# Fitting a minibinder to an exposed helix of RusA

The site on RusA, a prophage-encoded Holliday junction resolvase from bacteria, poses a problem of mixed chemistry. A helix displays a tryptophan and aliphatic side chains among charged neighbours, beside a strand and loops with accessible backbone. A binder has to cover the greasy parts without stranding the polar ones away from water.

The target sequence is: MNEVKIIIFDIPPSNNKYMGNSHSFHEYRVEKQKWEWLVRSAIKKRPNRPFKKAEVIIEYFFGDRKRRDPDNYSGKFLLDGLTKCGILEDDSFENIQLNLKGNYDKKNPRTEITVKEVN

The starting minibinder, 68 residues long, is: DILRELERKYGKLDSKAEFQRAEGAMLADALRAGADEGIIDFVVRVYAKFNPDEDPEEYRRHLREILQ

Backbone model:
Amino acid sequence: MNEVKIIIFDIPPSNNKYMGNSHSFHEYRVEKQKWEWLVRSAIKKRPNRPFKKAEVIIEYFFGDRKRRDPDNYSGKFLLDGLTKCGILEDDSFENIQLNLKGNYDKKNPRTEITVKEVN
Amino acid sequence: DILRELERKYGKLDSKAEFQRAEGAMLADALRAGADEGIIDFVVRVYAKFNPDEDPEEYRRHLREILQ
């Protein structure tokens, strides 16, 4: 098994949402754990071992056409979830190449993730 | 009935997308309120209803890992 695909019918919040004080930290922790759950629940088939090297493609399908910058949608919660679920060995530069794509779909806002083992 | 309770609180469950949204909302509420076994049992029962070929105890174990 050299590829994992998952679909989540939601989009993680912008990285900017949780910058700040300890009050924001509680909501950050809740959102982080929610997204770990969503990633885990969306995986239908797991590899026998975590991918040591992988290309991770995250494509967001936003429900509106508002401007969004890729560096605010870097996939921090998603990558963390993929690692904790045993898809990735780790999410460092040594382990992954990250490809971020933005798209529009008013009917079905969603996040599509493809993880391809390399080497 | 578990499905009626879930729909009453989180909306219709006619699609995978609607169910997934309800799961996320339910988990977020559990995390904010301090999760207990009643919430865990409820979530597992809803999951088992929509995923009859899945092992609900495997799912329960993963849910507990997230809520720790």

All structures and outcomes here are predicted by a model, and none comes from experiment. At each step, a script makes one or more swaps in the running best. Residues belong to the binder unless marked as the target's.

## Around the target's tryptophan

Step 1 combines E23F and Y59T, and the result is far superior by the score. Both positions, on binder helices 2 and 4, lie against target W37 before and after. Phenylalanine plausibly suits the indole better than a carboxylate does, though the swaps are not tested separately. Elsewhere, Q20 gains a hydrogen bond to the backbone of target I7, Y47 meets target S41, K16 escapes the like charge of target K44, and H62 loses target R40. Both swaps carry forward.

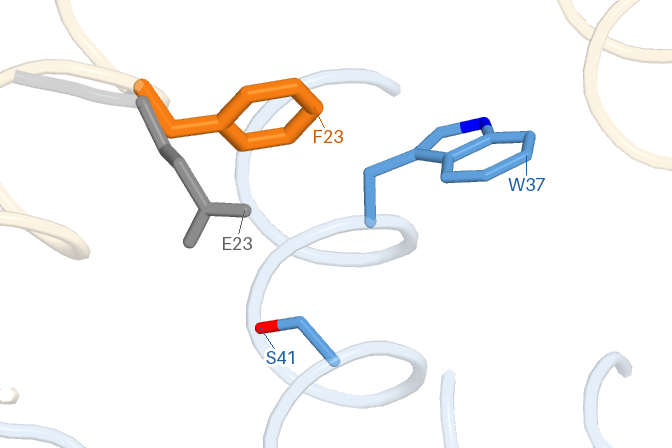
E23F is shown with the old side chain in gray, the new one in orange, and target W37 and S41 in blue. These views use one predicted model apiece and draw its polar contacts as dashes; some don't hold up in repeat predictions, and the text doesn't count them.

Step 2, L31V with L63T, is far inferior by the score. L31 covers target V30 and Q33 and makes a backbone hydrogen bond to target R29, whereas valine only grazes V30. Threonine likewise keeps little of the contact between L63 and target W37. Both replacements seem too short, and neither is kept.

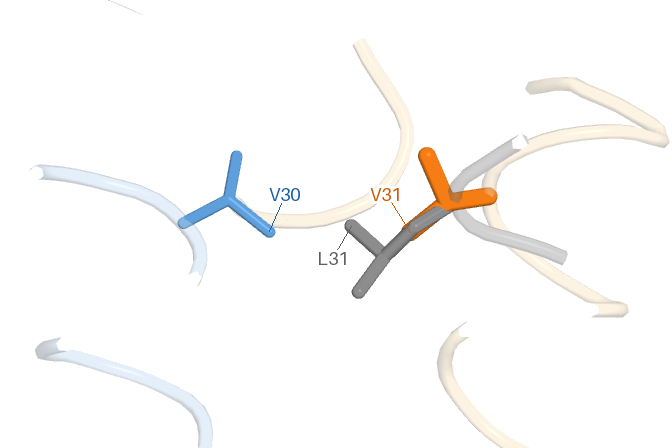
L31V is shown beside target V30, with the old binder laid onto the new pose.

In step 3, L27T alone makes the design far inferior by the score. L27 rests against target W37, but the variant cannot be placed reliably, so there are no new contacts to read. A small, polar, beta-branched residue probably covers the ring poorly and may also weaken helix 2.

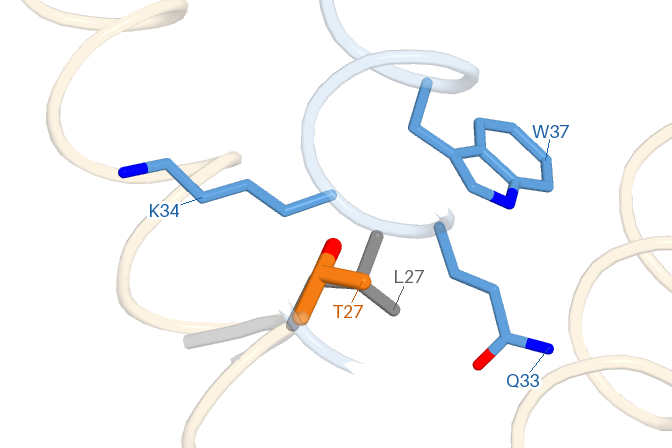
L27T is shown with target Q33, K34 and W37.

## Along the target helix

Step 4 tries A28E, which is about level with the running best by the score. Alanine, on helix 2, only brushes target V30 and K34. Glutamate lies against both and forms a salt bridge with the lysine, but it also approaches target E31. Attraction and repulsion may roughly cancel, and the swap is not adopted.

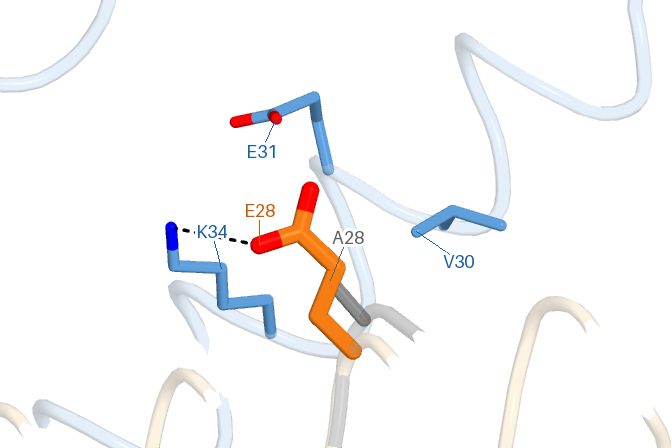
A28E appears among target V30, E31 and K34.

Step 5 pairs L31D with Y47T and comes out far inferior by the score. Aspartate abandons the leucine's contacts and merely skims target H26. On helix 3, threonine keeps the tyrosine's contact with target W37 but loses target S41, and R32 gives up its salt bridge to target E27. Lost nonpolar cover is a likely cost, though the blame cannot be divided.

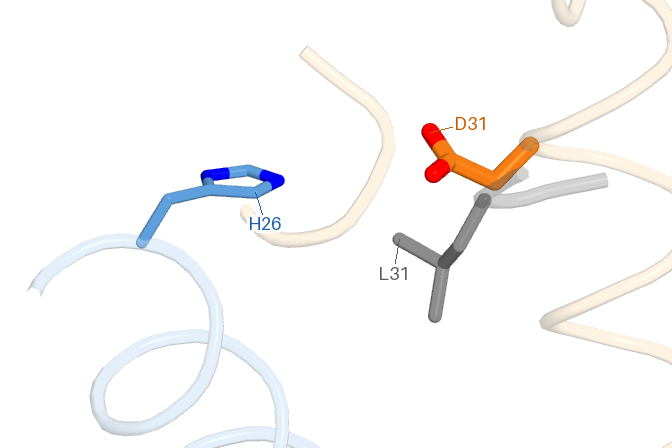
L31D is shown near target H26, with the old binder superposed on the new pose.

Step 6 makes the single swap I66M, and by the score it is far inferior. Either side chain, on helix 4, contacts target Q33 and W37, and the only contact lost is between Q20 and target I8. The contacts do not explain so large a drop, although methionine's greater flexibility may contribute.

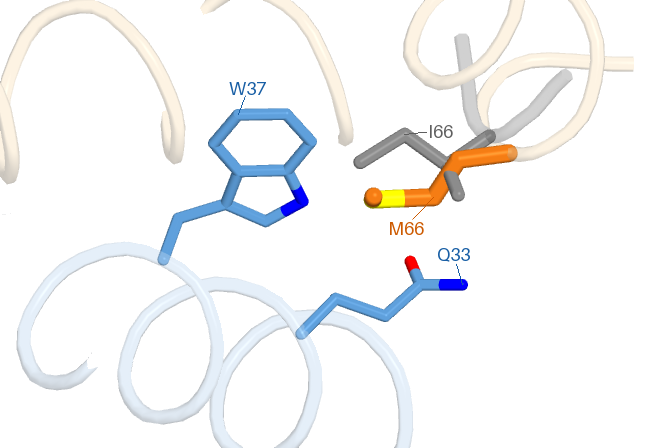
I66M is drawn with target Q33 and W37.

## The strand edge and neighbouring loop

Q20F and I66N, in step 7, give a design far inferior by the score. In the running best, Q20 hydrogen-bonds to the backbone of target I7 and F9, while I66 covers target Q33 and W37. The variant has no dependable placement. Phenylalanine cannot make those hydrogen bonds and asparagine offers little nonpolar surface, so either swap could be responsible.

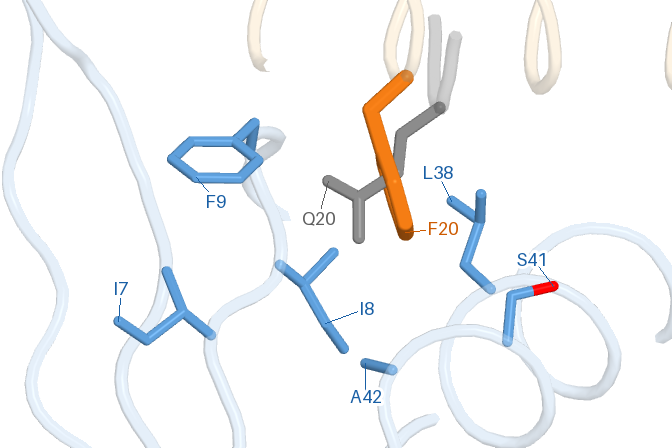
Q20F is shown with target I7, I8, F9, L38, S41 and A42.

Step 8 introduces N51R, which is superior by the score. From its binder loop, asparagine hardly reaches target S41. Arginine hydrogen-bonds to the backbone of target R40, S41 and I43, where the helix gives way to a loop. Carbonyls at a helix end are good partners for a guanidinium group, which apparently outweighs the nearby positive charge of target R46. R21 also settles against target F9, and F50 against target S41. This becomes the running best.

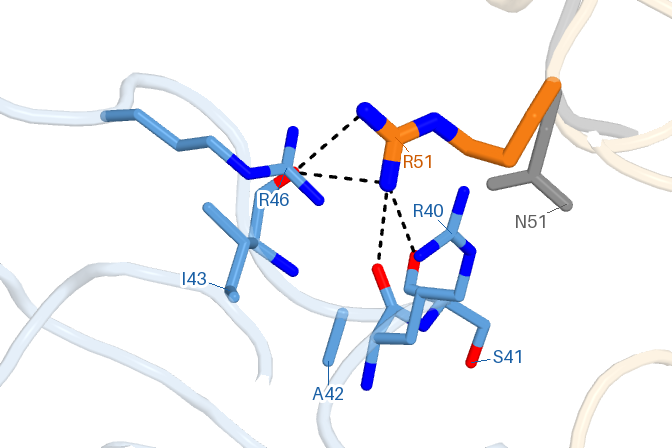
N51R is shown with target R40, S41, A42, I43 and R46.

## The central patch and its borders

Step 9 brings L27F and L63Y, a combination far inferior by the score. Both leucines contact target W37. F27 keeps that contact and adds target K34, but Y63 all but loses the ring. The aromatics may be too bulky to fit together here, and new contacts from H62 and Q68 do not compensate.

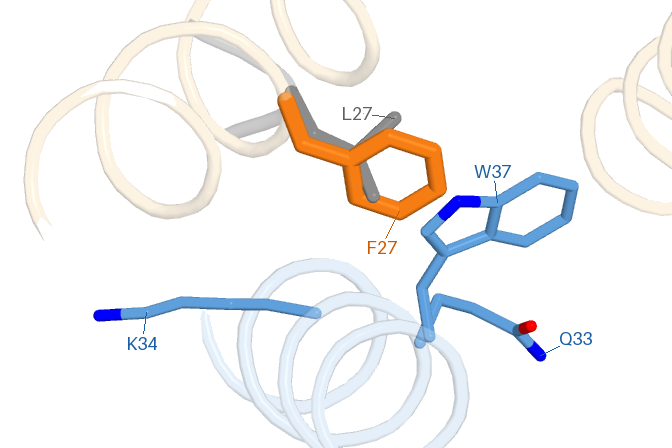
L27F appears beside target Q33, K34 and W37.

With Q20H and Y47Q, step 10 is also far inferior by the score. Histidine leans on target F9 but lacks the glutamine's hydrogen bonds to the target backbone. Q47 trades the tyrosine's packing against target W37 and S41 for a hydrogen bond to the tryptophan. A17, R21 and F50 lose contacts too, suggesting that this whole side is less well seated.

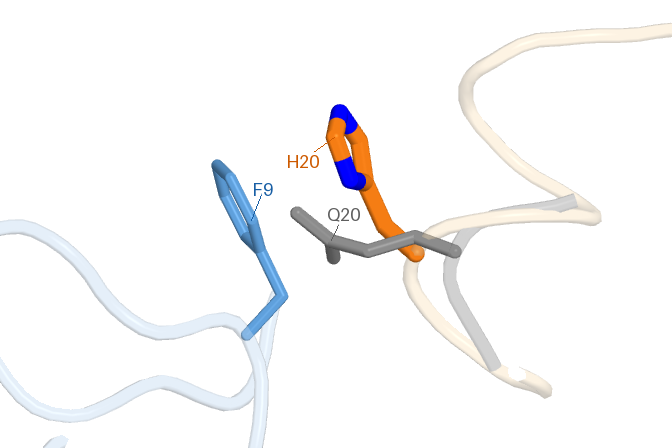
Q20H is shown by target F9, with the old binder laid onto the new pose.

Step 11 tests R32N with F50N and proves inferior by the score. R32 forms a salt bridge with target E27 and lies on target V30, while its replacement hydrogen-bonds to target H26. N50 exchanges packing against target S41 for a hydrogen bond to its backbone, and R21 loses target F9. These new bonds, probably in competition with water, seem not to repay the losses.

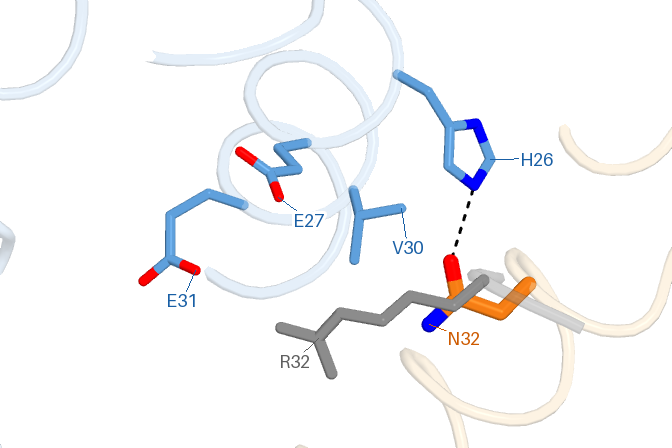
R32N is drawn with target H26, E27, V30 and E31.

Step 12 combines A28E with F50L, and by the score the pair is superior. Glutamate again replaces alanine's glancing contacts with packing and a salt bridge to target K34, still close to target E31. Leucine preserves the phenylalanine's contact with target S41. In addition, R21 hydrogen-bonds to target N108 and L31 reaches target K34. The level result in step 4 hints that F50L or the combination matters, but N51R has arrived since, so the comparison is imperfect. Both swaps join the running best.

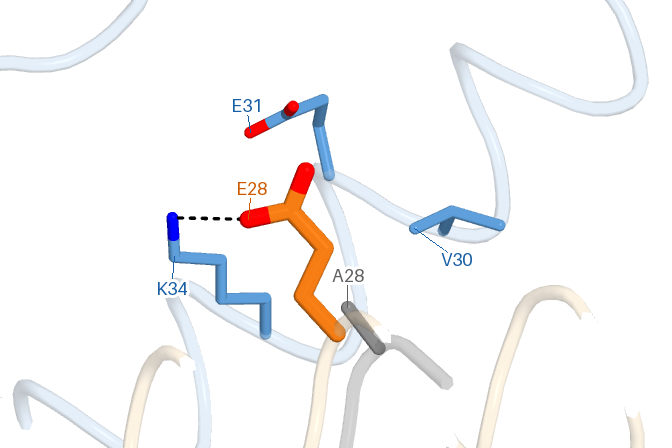
A28E is shown with target V30, E31 and K34.

## Where binder helix 2 meets the target helix

In step 13, G24S is inferior by the score. Glycine makes only faint contact with target K34 and L38, whereas serine presses against that leucine. Meanwhile R21 loses target N108, L50 loses target S41, and K16 approaches the like charge of target K44. Even a small side chain here may nudge the helices out of position.

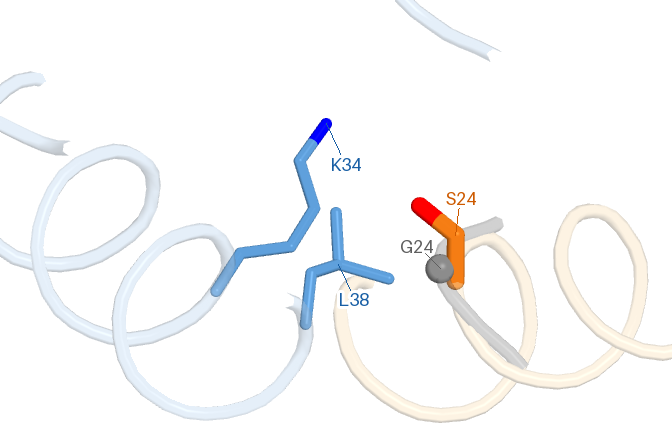
G24S appears with target K34 and L38.

Step 14, G24W plus L31V, is far inferior by the score, and the model finds no trustworthy arrangement for the complex. Tryptophan may not fit where glycine faces the target helix, while valine may forfeit the leucine's reach across target V30, Q33 and K34.

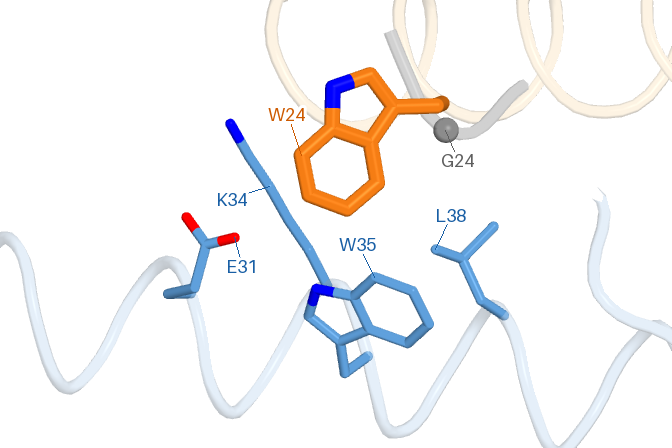
G24W is shown with target E31, K34, W35 and L38.

R21P and L31S together leave step 15 far inferior by the score. Again the placement is too uncertain to interpret. Proline removes the side chain that meets target F9 and N108 and could distort helix 2, and serine removes most of the nonpolar surface at position 31. Either might be enough.

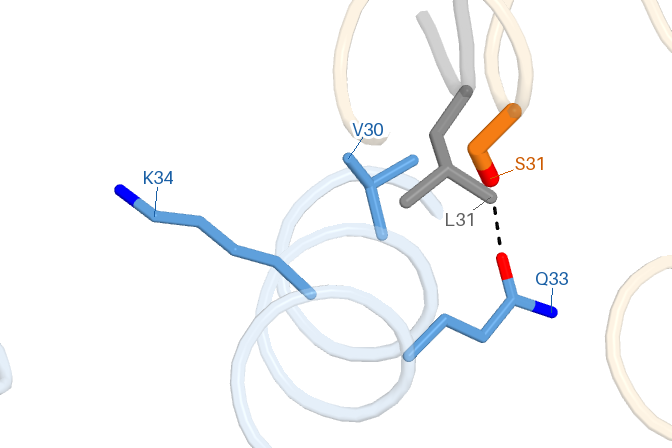
L31S is drawn beside target V30, Q33 and K34.

Step 16 couples G24S with L63F, giving a design far inferior by the score and without a reliable docked position. Since G24S alone costs less on the same running best, the extra damage points to L63F, at least in this pairing. A rigid ring probably fits poorly where leucine meets target W37.

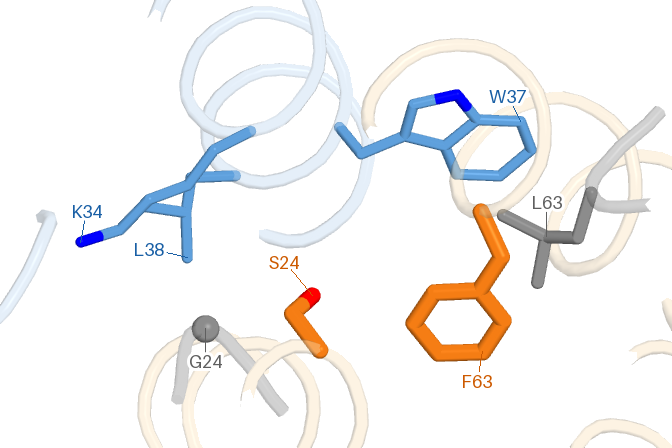
G24S and L63F are shown with target K34, W37 and L38, with the variant laid onto the earlier design's pose.

## The whole interface

The overall best is the design from step 12, carrying E23F, A28E, F50L, N51R and Y59T. It is far superior to the start by the score, and its interface is predicted with confidence.

Its sequence is: DILRELERKYGKLDSKAEFQRAFGAMLEDALRAGADEGIIDFVVRVYAKLRPDEDPEETRRHLREILQ

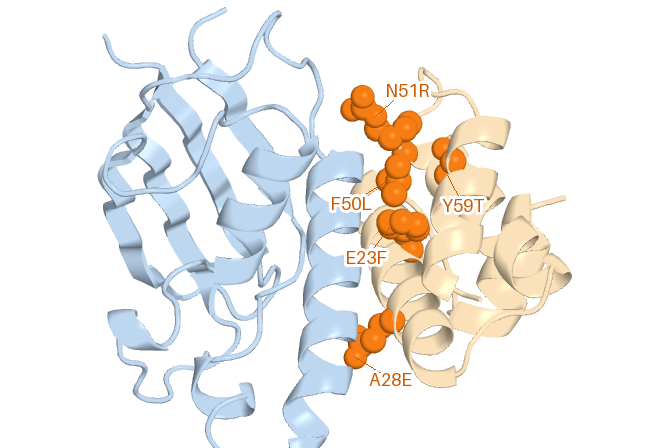
The final complex is shown with the target in pale blue, the binder in pale orange, and side chains that differ from the start as orange spheres.

The predictions favor a closely fitted, mostly nonpolar cradle for target W37, built from F23, L27, Y47, T59, H62, L63 and I66, with L31 extending the cover along the helix. Leucine is preferred at 27, 31 and 63, tyrosine at 47 and isoleucine at 66. Every variant that replaces one of them is far inferior, although only L27T and I66M are tested alone.

Around this core, the predictions favor polar side chains that reach specific partners: glutamine at 20 for the target's strand backbone, arginine at 51 for the backbone just past its helix, and arginine at 32 for target E27 and E31. Glutamate at 28, facing target K34, is favored in company with leucine at 50. Position 24 is best left as glycine among the residues tried. The changes to avoid, by these predictions, are added bulk at 24, short or polar replacements for the core's leucines and isoleucine, and aromatic rings in place of the leucines beside the tryptophan.